# Nanobody design against a YdeI/OmpD-family protein

The target was a bacterial bacteriocin-protection protein of the YdeI/OmpD-associated family, or possibly one domain of it.

Target sequence: MIATDKFEKIEIESSEDLRNWLTQNYLNTNSFWLITFKKSELKYVSRWDVLDELLCFGWIDGIRRKLDDKRTMQLISRRKVEHWAKSYKERVEKLIDEDKMHESGLKSIADSKLNGMWNFMDDVDNLIIPKDLKMALMQKTEAFDFFNTINDSSKRFVLRWLKIAKTEKTRQKRINQLVELSAKGEKLKGS

Starting nanobody, numbered sequentially along the chain: QVQLQESGGGLVQPGGSLRLSCIASGRTLSDYGVGWFRQVPGKERTFVSGIFWDDGNTYYVNSVKGRFTISRDRAKNTVYLQMNSLKPEDTAVYYCAAISLLEFDRYWGQGTQVTVSS

Folding the sequences together gives this model.
Amino acid sequence: MIATDKFEKIEIESSEDLRNWLTQNYLNTNSFWLITFKKSELKYVSRWDVLDELLCFGWIDGIRRKLDDKRTMQLISRRKVEHWAKSYKERVEKLIDEDKMHESGLKSIADSKLNGMWNFMDDVDNLIIPKDLKMALMQKTEAFDFFNTINDSSKRFVLRWLKIAKTEKTRQKRINQLVELSAKGEKLKGS
Amino acid sequence: QVQLQESGGGLVQPGGSLRLSCIASGRTLSDYGVGWFRQVPGKERTFVSGIFWDDGNTYYVNSVKGRFTISRDRAKNTVYLQMNSLKPEDTAVYYCAAISLLEFDRYWGQGTQVTVSS
Repeated sequence: MIATDKFEKIEIESSEDLRNWLTQNYLNTNSFWLITFKKSELKYVSRWDVLDELLCFGWIDGIRRKLDDKRTMQLISRRKVEHWAKSYKERVEKLIDEDKMHESGLKSIADSKLNGMWNFMDDVDNLIIPKDLKMALMQKTEAFDFFNTINDSSKRFVLRWLKIAKTEKTRQKRINQLVELSAKGEKLKGS
Repeated sequence: QVQLQESGGGLVQPGGSLRLSCIASGRTLSDYGVGWFRQVPGKERTFVSGIFWDDGNTYYVNSVKGRFTISRDRAKNTVYLQMNSLKPEDTAVYYCAAISLLEFDRYWGQGTQVTVSS
């Protein structure tokens, strides 16, 4: 668990406050606790507005914690080498269309396209069933039938879970687990 | 829709050979995995062998490895199962199945009986 006093704290009362801070600080390599007011407060800043400003500058949101009865804090930092969620890609596309992107955010996208992280999850997002999973399901008709019945969100959860396996051994273990659960008519936990 | 027709079953002595054919119609198989399953009365269908149409990669259950060979003829839209060194435990109704790679649909043939008995 990250200690709350390990990182500097910045407090904002509007998304414009965050944009102003990022304009002066977007190159900083440290992480910061971003303090914002909760929805019940006049000075409320939504987490989506925060995310959009972060994306404009090539920054990313992290863990959130309660600060007190009126305020929350969220760790923010420059985006590292990491894959892009489909929703984040859609948000930056809107921000580009609205001409809100800072040059550092555009560079972050360009860097992600060059290092392969922009498209890393495209197959998962498009529900492309990899051949090893398809083969495993094909061998067990009841598992195949059940997997075909679960919704797209549950399928995507499984595909992501398989994609992030760091070793082929772990990947095969996860495929076997999925097939066993599917043969029993059970979804992967959390899907 | 894909329509599948099996043929080539019959009665054979232990150690003998049969070649099953599965002719597909209605659509090309370019986006399909095609497999053979078998069923003994009172039991569920079980996987025997499969081939992916696009790259020709093949798969076998352990009990048939080295004895059965799956292949495809792209021009005839046909999948074959060459069954050698047949044993009485290979006796079953054999079904061809096509599984869509794009739509996650599955189609079955009507089956062909294989009987291995002296």

All structures and binding effects described here were computed, not measured.

## 1. D54G

The nanobody's D54, in CDR2, formed a salt bridge with the target's K131. The D54G variant's predicted affinity was lower than that of the working design, still the starting sequence. No reliable binding geometry emerged. Glycine cannot pair with lysine and also loosens the backbone, and either effect may have mattered.

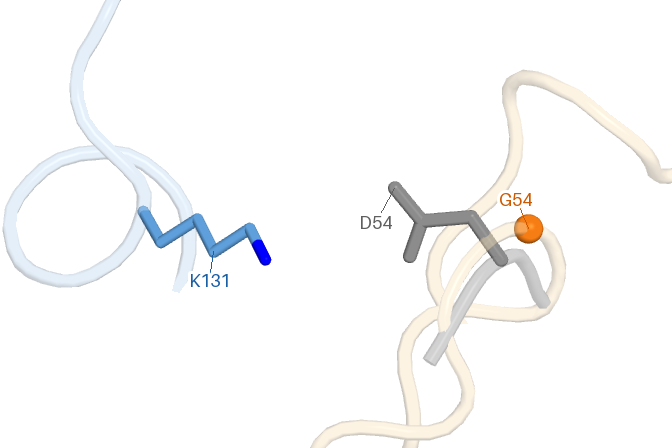
D54G beside the target's K131, with the old side chain gray, the new one orange and target residues blue. Throughout, dashed lines are the polar contacts of just the one model drawn; only those that persist from model to model count as bonds in the text.

## 2. Y59L

Y59, also in CDR2, lay against the target's M135. Y59L made no appreciable difference to predicted binding and was not adopted. Leucine kept the M135 contact, suggesting that a suitably shaped aliphatic side chain could stand in for the ring. Elsewhere, the target's M138 exchanged the nanobody's I99 for F52 as a partner, and the nanobody's F104 reached the target's K155.

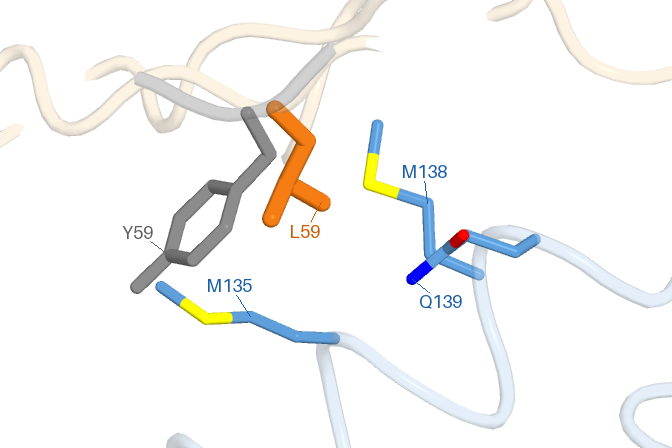
Y59L with the target's M135, M138 and Q139.

## 3. F52Q and R106Y

F52 in CDR2 rested on the target's K131 and M135. R106 in CDR3 touched the target's T141 and F144 and formed a salt bridge with its D145. In this variant, the modelled association was weaker than in the working design. The nanobody could not be placed with confidence. Losing a nonpolar ring or a charge pair could each explain this.

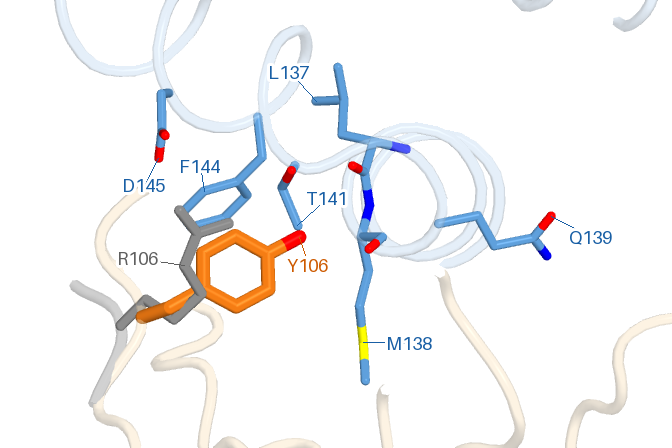
R106Y laid onto the earlier design's pose, near the target's T141, F144 and D145.

## 4. E103D

E103 in CDR3 only grazed the target's N148. Computed binding strength for E103D was lower than for the working design, and its placement was uncertain. Aspartate keeps the charge on a shorter side chain, and such a marginal contact does not explain the loss.

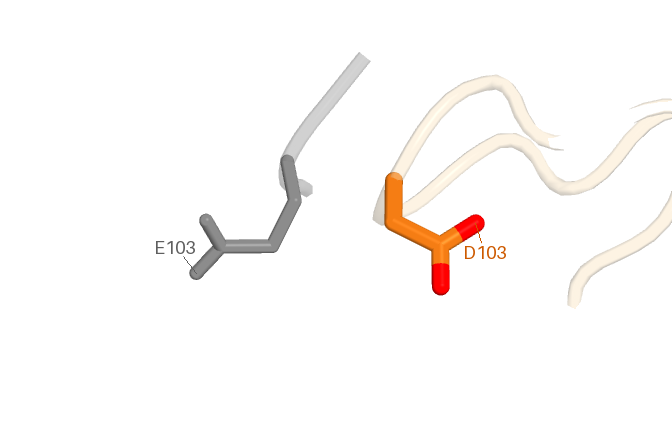
E103D, with no target residue close enough to be drawn.

## 5. F52V and L101I

F52 covered the target's K131 and M135, while L101 in CDR3 leaned on the target's K134 and made a backbone hydrogen bond to it. The variant's predicted affinity fell below that of the working design, with no dependable model of the complex. Both new side chains branch close to the backbone, which may have strained the loops, and valine also offers less surface than phenylalanine.

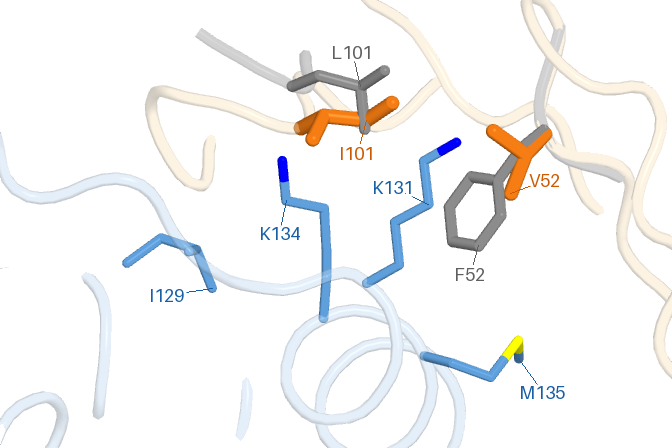
L101I and F52V laid onto the earlier design's pose, with the target's I129, K131, K134 and M135.

## 6. G33I and F104W

G33 in CDR1 made only glancing contact with the target's M138. F104 in CDR3 sat against the target's I129, F144, F147 and N148. Together, the replacements made predicted binding stronger, and this variant became the working design.

I33 packed on the target's K134, M135 and M138, while W104 kept the phenylalanine's partners and added the target's K134 and L137. The nanobody's framework residues F37 and W108 lost touch with the target's T141. Fuller coverage of a largely nonpolar surface probably helped, though neither replacement was tested alone.

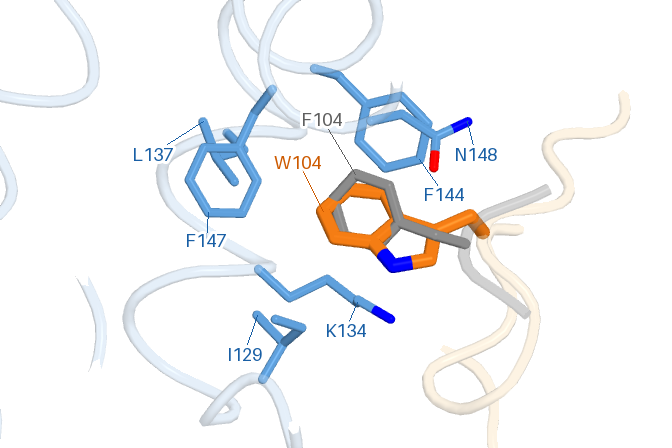
F104W among the target's I129, K134, L137, F144, F147 and N148.

## 7. G35Y and F52D

G35 in CDR1 just brushed the target's M138, and F52 lay on the target's K131 and M135. In this variant, the interaction was predicted to be weaker than in the working design. No well-defined complex resulted. Tyrosine may have been too bulky for a glycine's space, and aspartate is a poor partner for methionine, even with a lysine nearby.

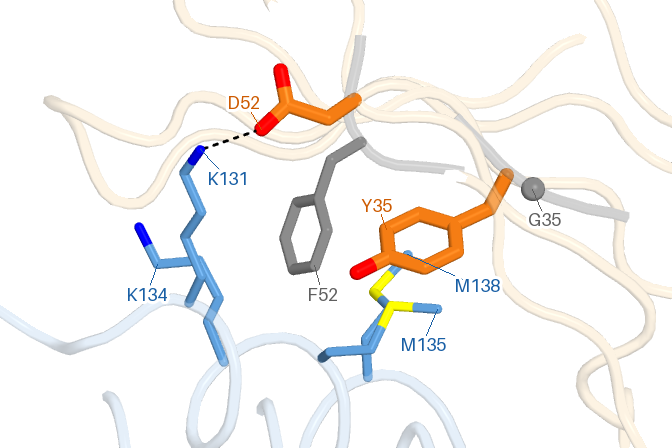
F52D and G35Y with the target's K131, K134, M135 and M138.

## 8. F52I and Y59F

The rings of F52 and Y59 both touched the target's M135, with F52 also reaching its K131. Modelled binding strength was lower than for the working design, and the binding mode was unresolved. Both new residues are hydrophobic, so nonpolar character alone was apparently insufficient. The flat shape of F52 or the hydroxyl of Y59 may have contributed.

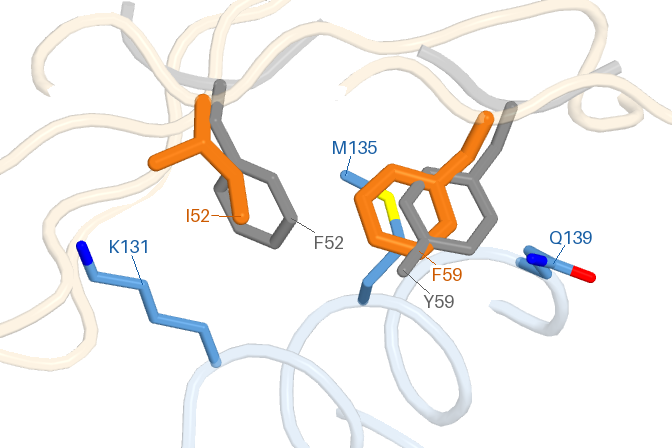
F52I and Y59F with the target's K131, M135 and Q139.

## 9. G35P and L101P

G35 sat at the edge of the target's M138. L101 now contacted the target's K131 as well as K134, and kept its backbone hydrogen bond to the latter. The variant's expected affinity was lower than the working design's, and no trustworthy placement was found. Proline restricts the backbone and has no amide hydrogen to donate, so either replacement could have distorted the binding surface.

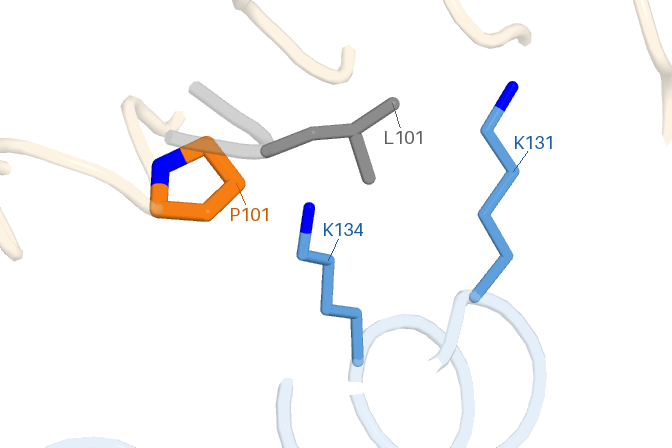
L101P beside the target's K131 and K134.

## 10. Y59I

Y59 rested on the target's M135. Y59I made predicted binding much weaker and left the nanobody's position in doubt. Leucine had been tolerated here, although in the starting sequence. The contrast suggests that shape mattered: isoleucine branches nearer the backbone and may not have reached the methionine in the same way.

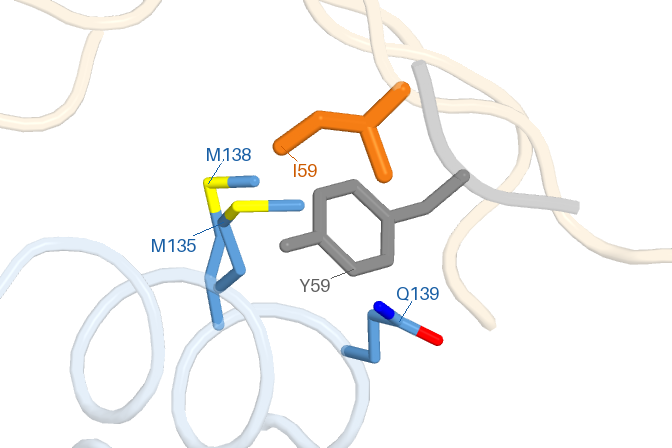
Y59I with the target's M135, M138 and Q139.

## 11. F52Y and D55E

F52 touched the target's K131 and M135, and D55 in CDR2 made a second salt bridge to that lysine, alongside D54. In this variant, the computed association was weaker than in the working design, without a convincing bound arrangement. The replacements add only a hydroxyl and a methylene, which hints that the fit around the target's K131 had little slack.

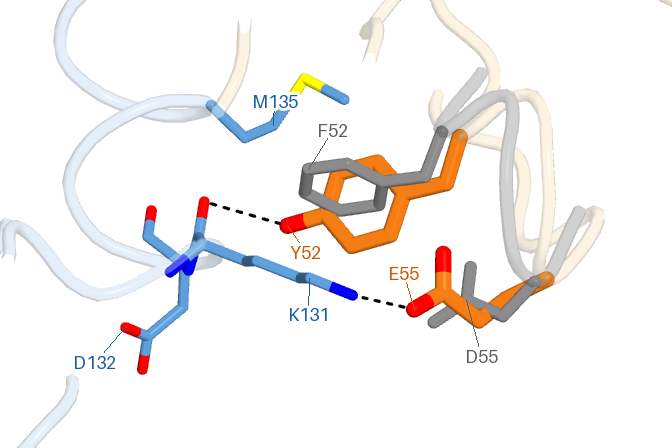
F52Y and D55E with the target's K131, D132 and M135.

## 12. F52D and R106P

F52 packed against the target's K131 and M135, while R106 lay across the target's T141 and F144 and paired with its D145. Predicted binding strength was far lower than for the working design. The complex could not be modelled reliably. The variant gave up both an aromatic contact and a salt bridge, and proline may also have bent CDR3.

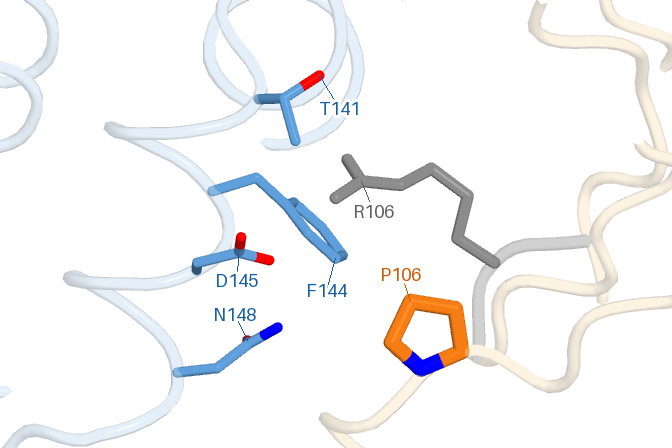
R106P with the target's T141, F144, D145 and N148.

## 13. F52E and R106N

These replacements again involved F52, on the target's K131 and M135, and R106, on the target's T141, F144 and D145. The variant's modelled affinity was far below the working design's, with no settled binding geometry. A large loss thus occurred without proline too. Glutamate probably suited the methionine poorly, and the short, neutral asparagine could not reproduce arginine's salt bridge.

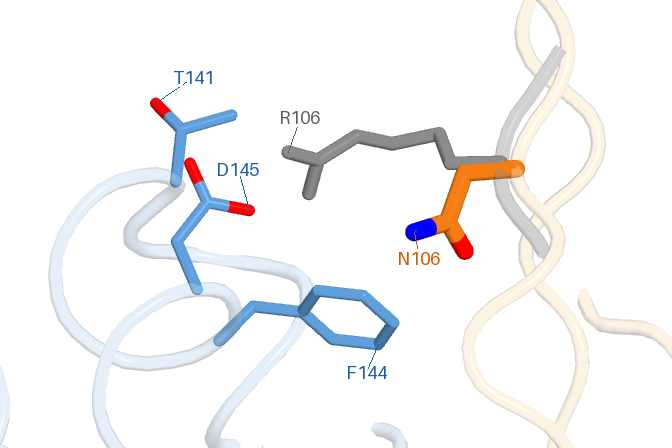
R106N laid onto the earlier design's pose, with the target's T141, F144 and D145.

## 14. I99V and L101E

I99 in CDR3 touched the target's M138 and F144. L101 lay against the target's K131 and K134, with a backbone hydrogen bond to K134. The pair made predicted binding stronger, and both were carried into the working design.

V99 kept both of isoleucine's partners. E101 still packed on the target's K134 and formed a salt bridge with it in place of the backbone bond. The nanobody's W104 gained a backbone hydrogen bond to the target's N148 but left its F147, and I33 left the target's M135. The new charge pair was a plausible contributor, but its effect was not isolated.

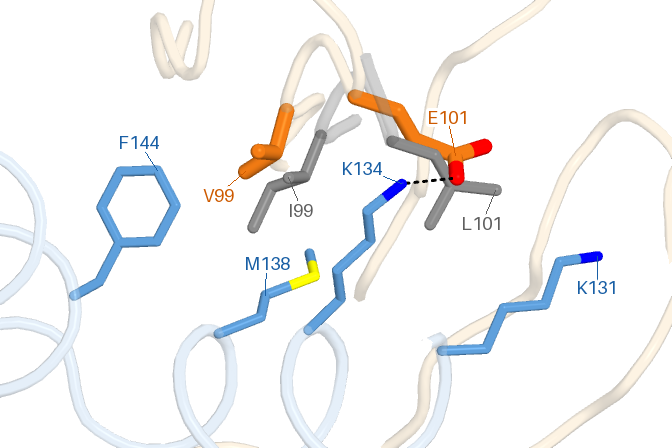
I99V and L101E with the target's K131, K134, M138 and F144.

## 15. I51F and W104G

I51 in CDR2 scarcely reached the target's M135. W104 contacted the target's I129, K134, L137, F144 and N148, with a backbone hydrogen bond to the last. In this variant, the predicted interaction was weaker than in the working design.

F51 remained peripheral, and G104 only skimmed the target's F144 and D145. The nanobody shifted, gaining contacts that included F37 on the target's Q139 while V99 lost the target's F144. Removing the large ring was the likelier cause, though I51F may have shared in it.

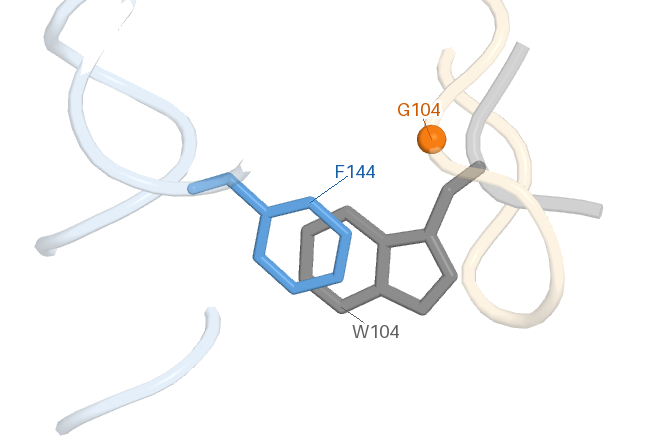
W104G near the target's F144, with the old binder laid onto the new pose.

## 16. G50I and I51K

G50 and I51, neighbors in CDR2, each made only faint contact with the target's M135. Computed binding strength for the variant was lower than for the working design. I50 reached the target's M138, K51 found no consistent partner, and the nanobody's E101 stopped packing on the target's K134. Crowding at position 50 or an unpaired charge at 51 may have outweighed the added contact.

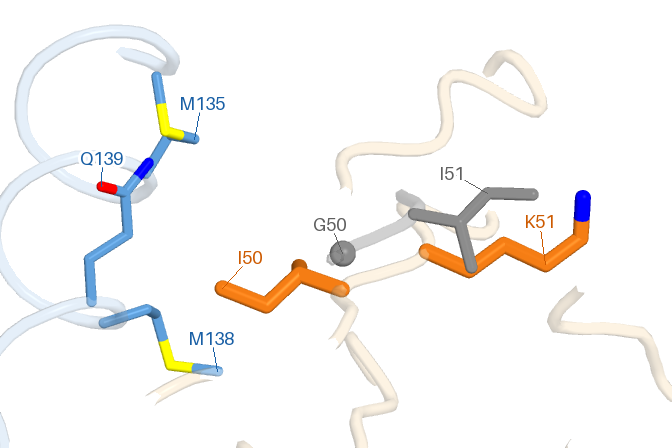
G50I and I51K with the target's M135, M138 and Q139.

## 17. F52L and Y59L

F52 and Y59 shared the target's M135, and F52 also touched its K131. The variant's predicted affinity was lower than the working design's.

L52 kept both partners, and L59 touched the target's M135 and Q139. Nearby contacts rearranged: the nanobody's S100 gained a backbone hydrogen bond to the target's K134, but D55 lost its salt bridge with the target's K131. Since Y59L alone had been neutral in the starting sequence, F52L or the loss of both rings was the likelier cause.

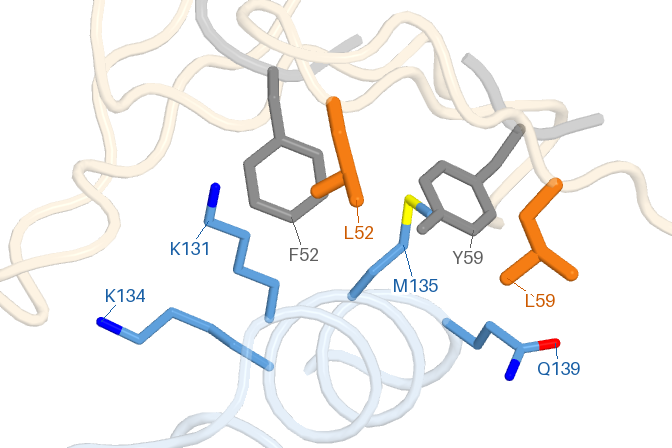
F52L and Y59L with the target's K131, K134, M135 and Q139.

## 18. V99E

V99 lay against the target's M138 and F144. V99E made predicted binding stronger and was adopted into the working design.

E99 kept both contacts and added a hydrogen bond to the backbone of the target's M138. The nanobody's I33, F37 and F47 gained contacts with the target's M135, T141 and M138, respectively. E101 lost its salt bridge, and W104 lost its contact with the target's K134 and its hydrogen bond to N148. Glutamate probably suited the site because its methylenes could pack while its tip reached a polar partner.

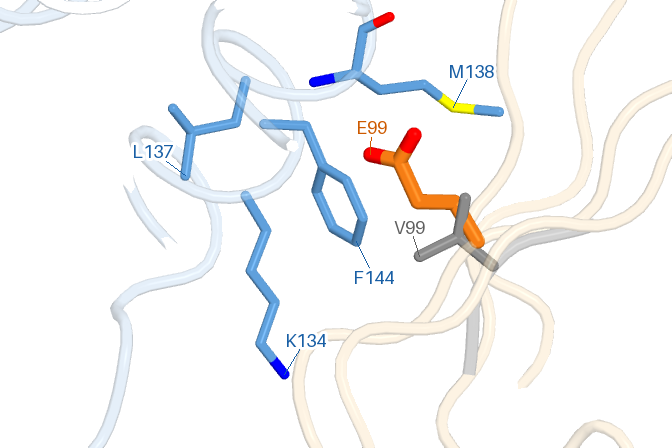
V99E with the target's K134, L137, M138 and F144.

## The resulting design

The best design overall came from variant 18 and carried G33I, I99E, L101E and F104W relative to the start. It was predicted to bind far better than the starting nanobody, with moderate confidence in the modelled interface.

Final sequence: QVQLQESGGGLVQPGGSLRLSCIASGRTLSDYIVGWFRQVPGKERTFVSGIFWDDGNTYYVNSVKGRFTISRDRAKNTVYLQMNSLKPEDTAVYYCAAESELEWDRYWGQGTQVTVSS

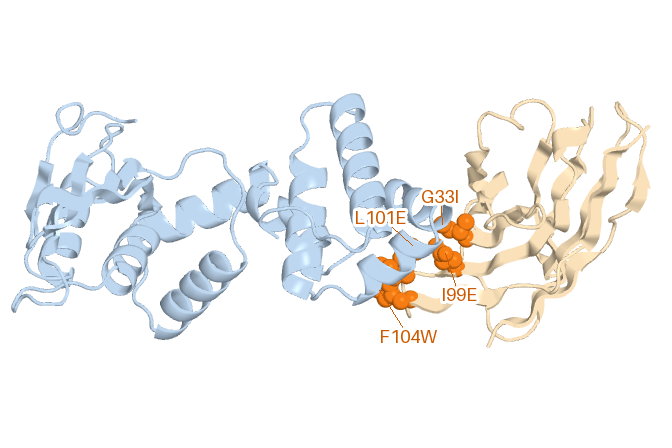
The final complex, with the target pale blue, the nanobody pale orange and side chains that differ from the start as orange spheres.

## What the target wants from a binder

The predictions favored broad nonpolar coverage of a mostly helical site. Tryptophan at nanobody position 104 covered the target's I129, L137, F144 and F147, and isoleucine at 33 lay on its K134, M135 and M138, with framework residues F37, F47 and W108 packing nearby. Phenylalanine was preferred at 52, although every replacement there came with a second change. Position 59 accepted tyrosine or, in the starting sequence, leucine.

Around this core, the models favored the nanobody's D54 and D55 facing the target's K131, and R106 facing the target's D145. Glutamate suited position 99, where it both packed and hydrogen-bonded. It was also retained at 101, where it ended up packing without a salt bridge.

The predictions argued against the single replacements D54G, E103D and especially Y59I. On the weaker evidence of paired replacements, they also disfavored changing F52 or R106, removing the ring at 104, enlarging G35 or G50, altering I51 and putting proline into CDR3.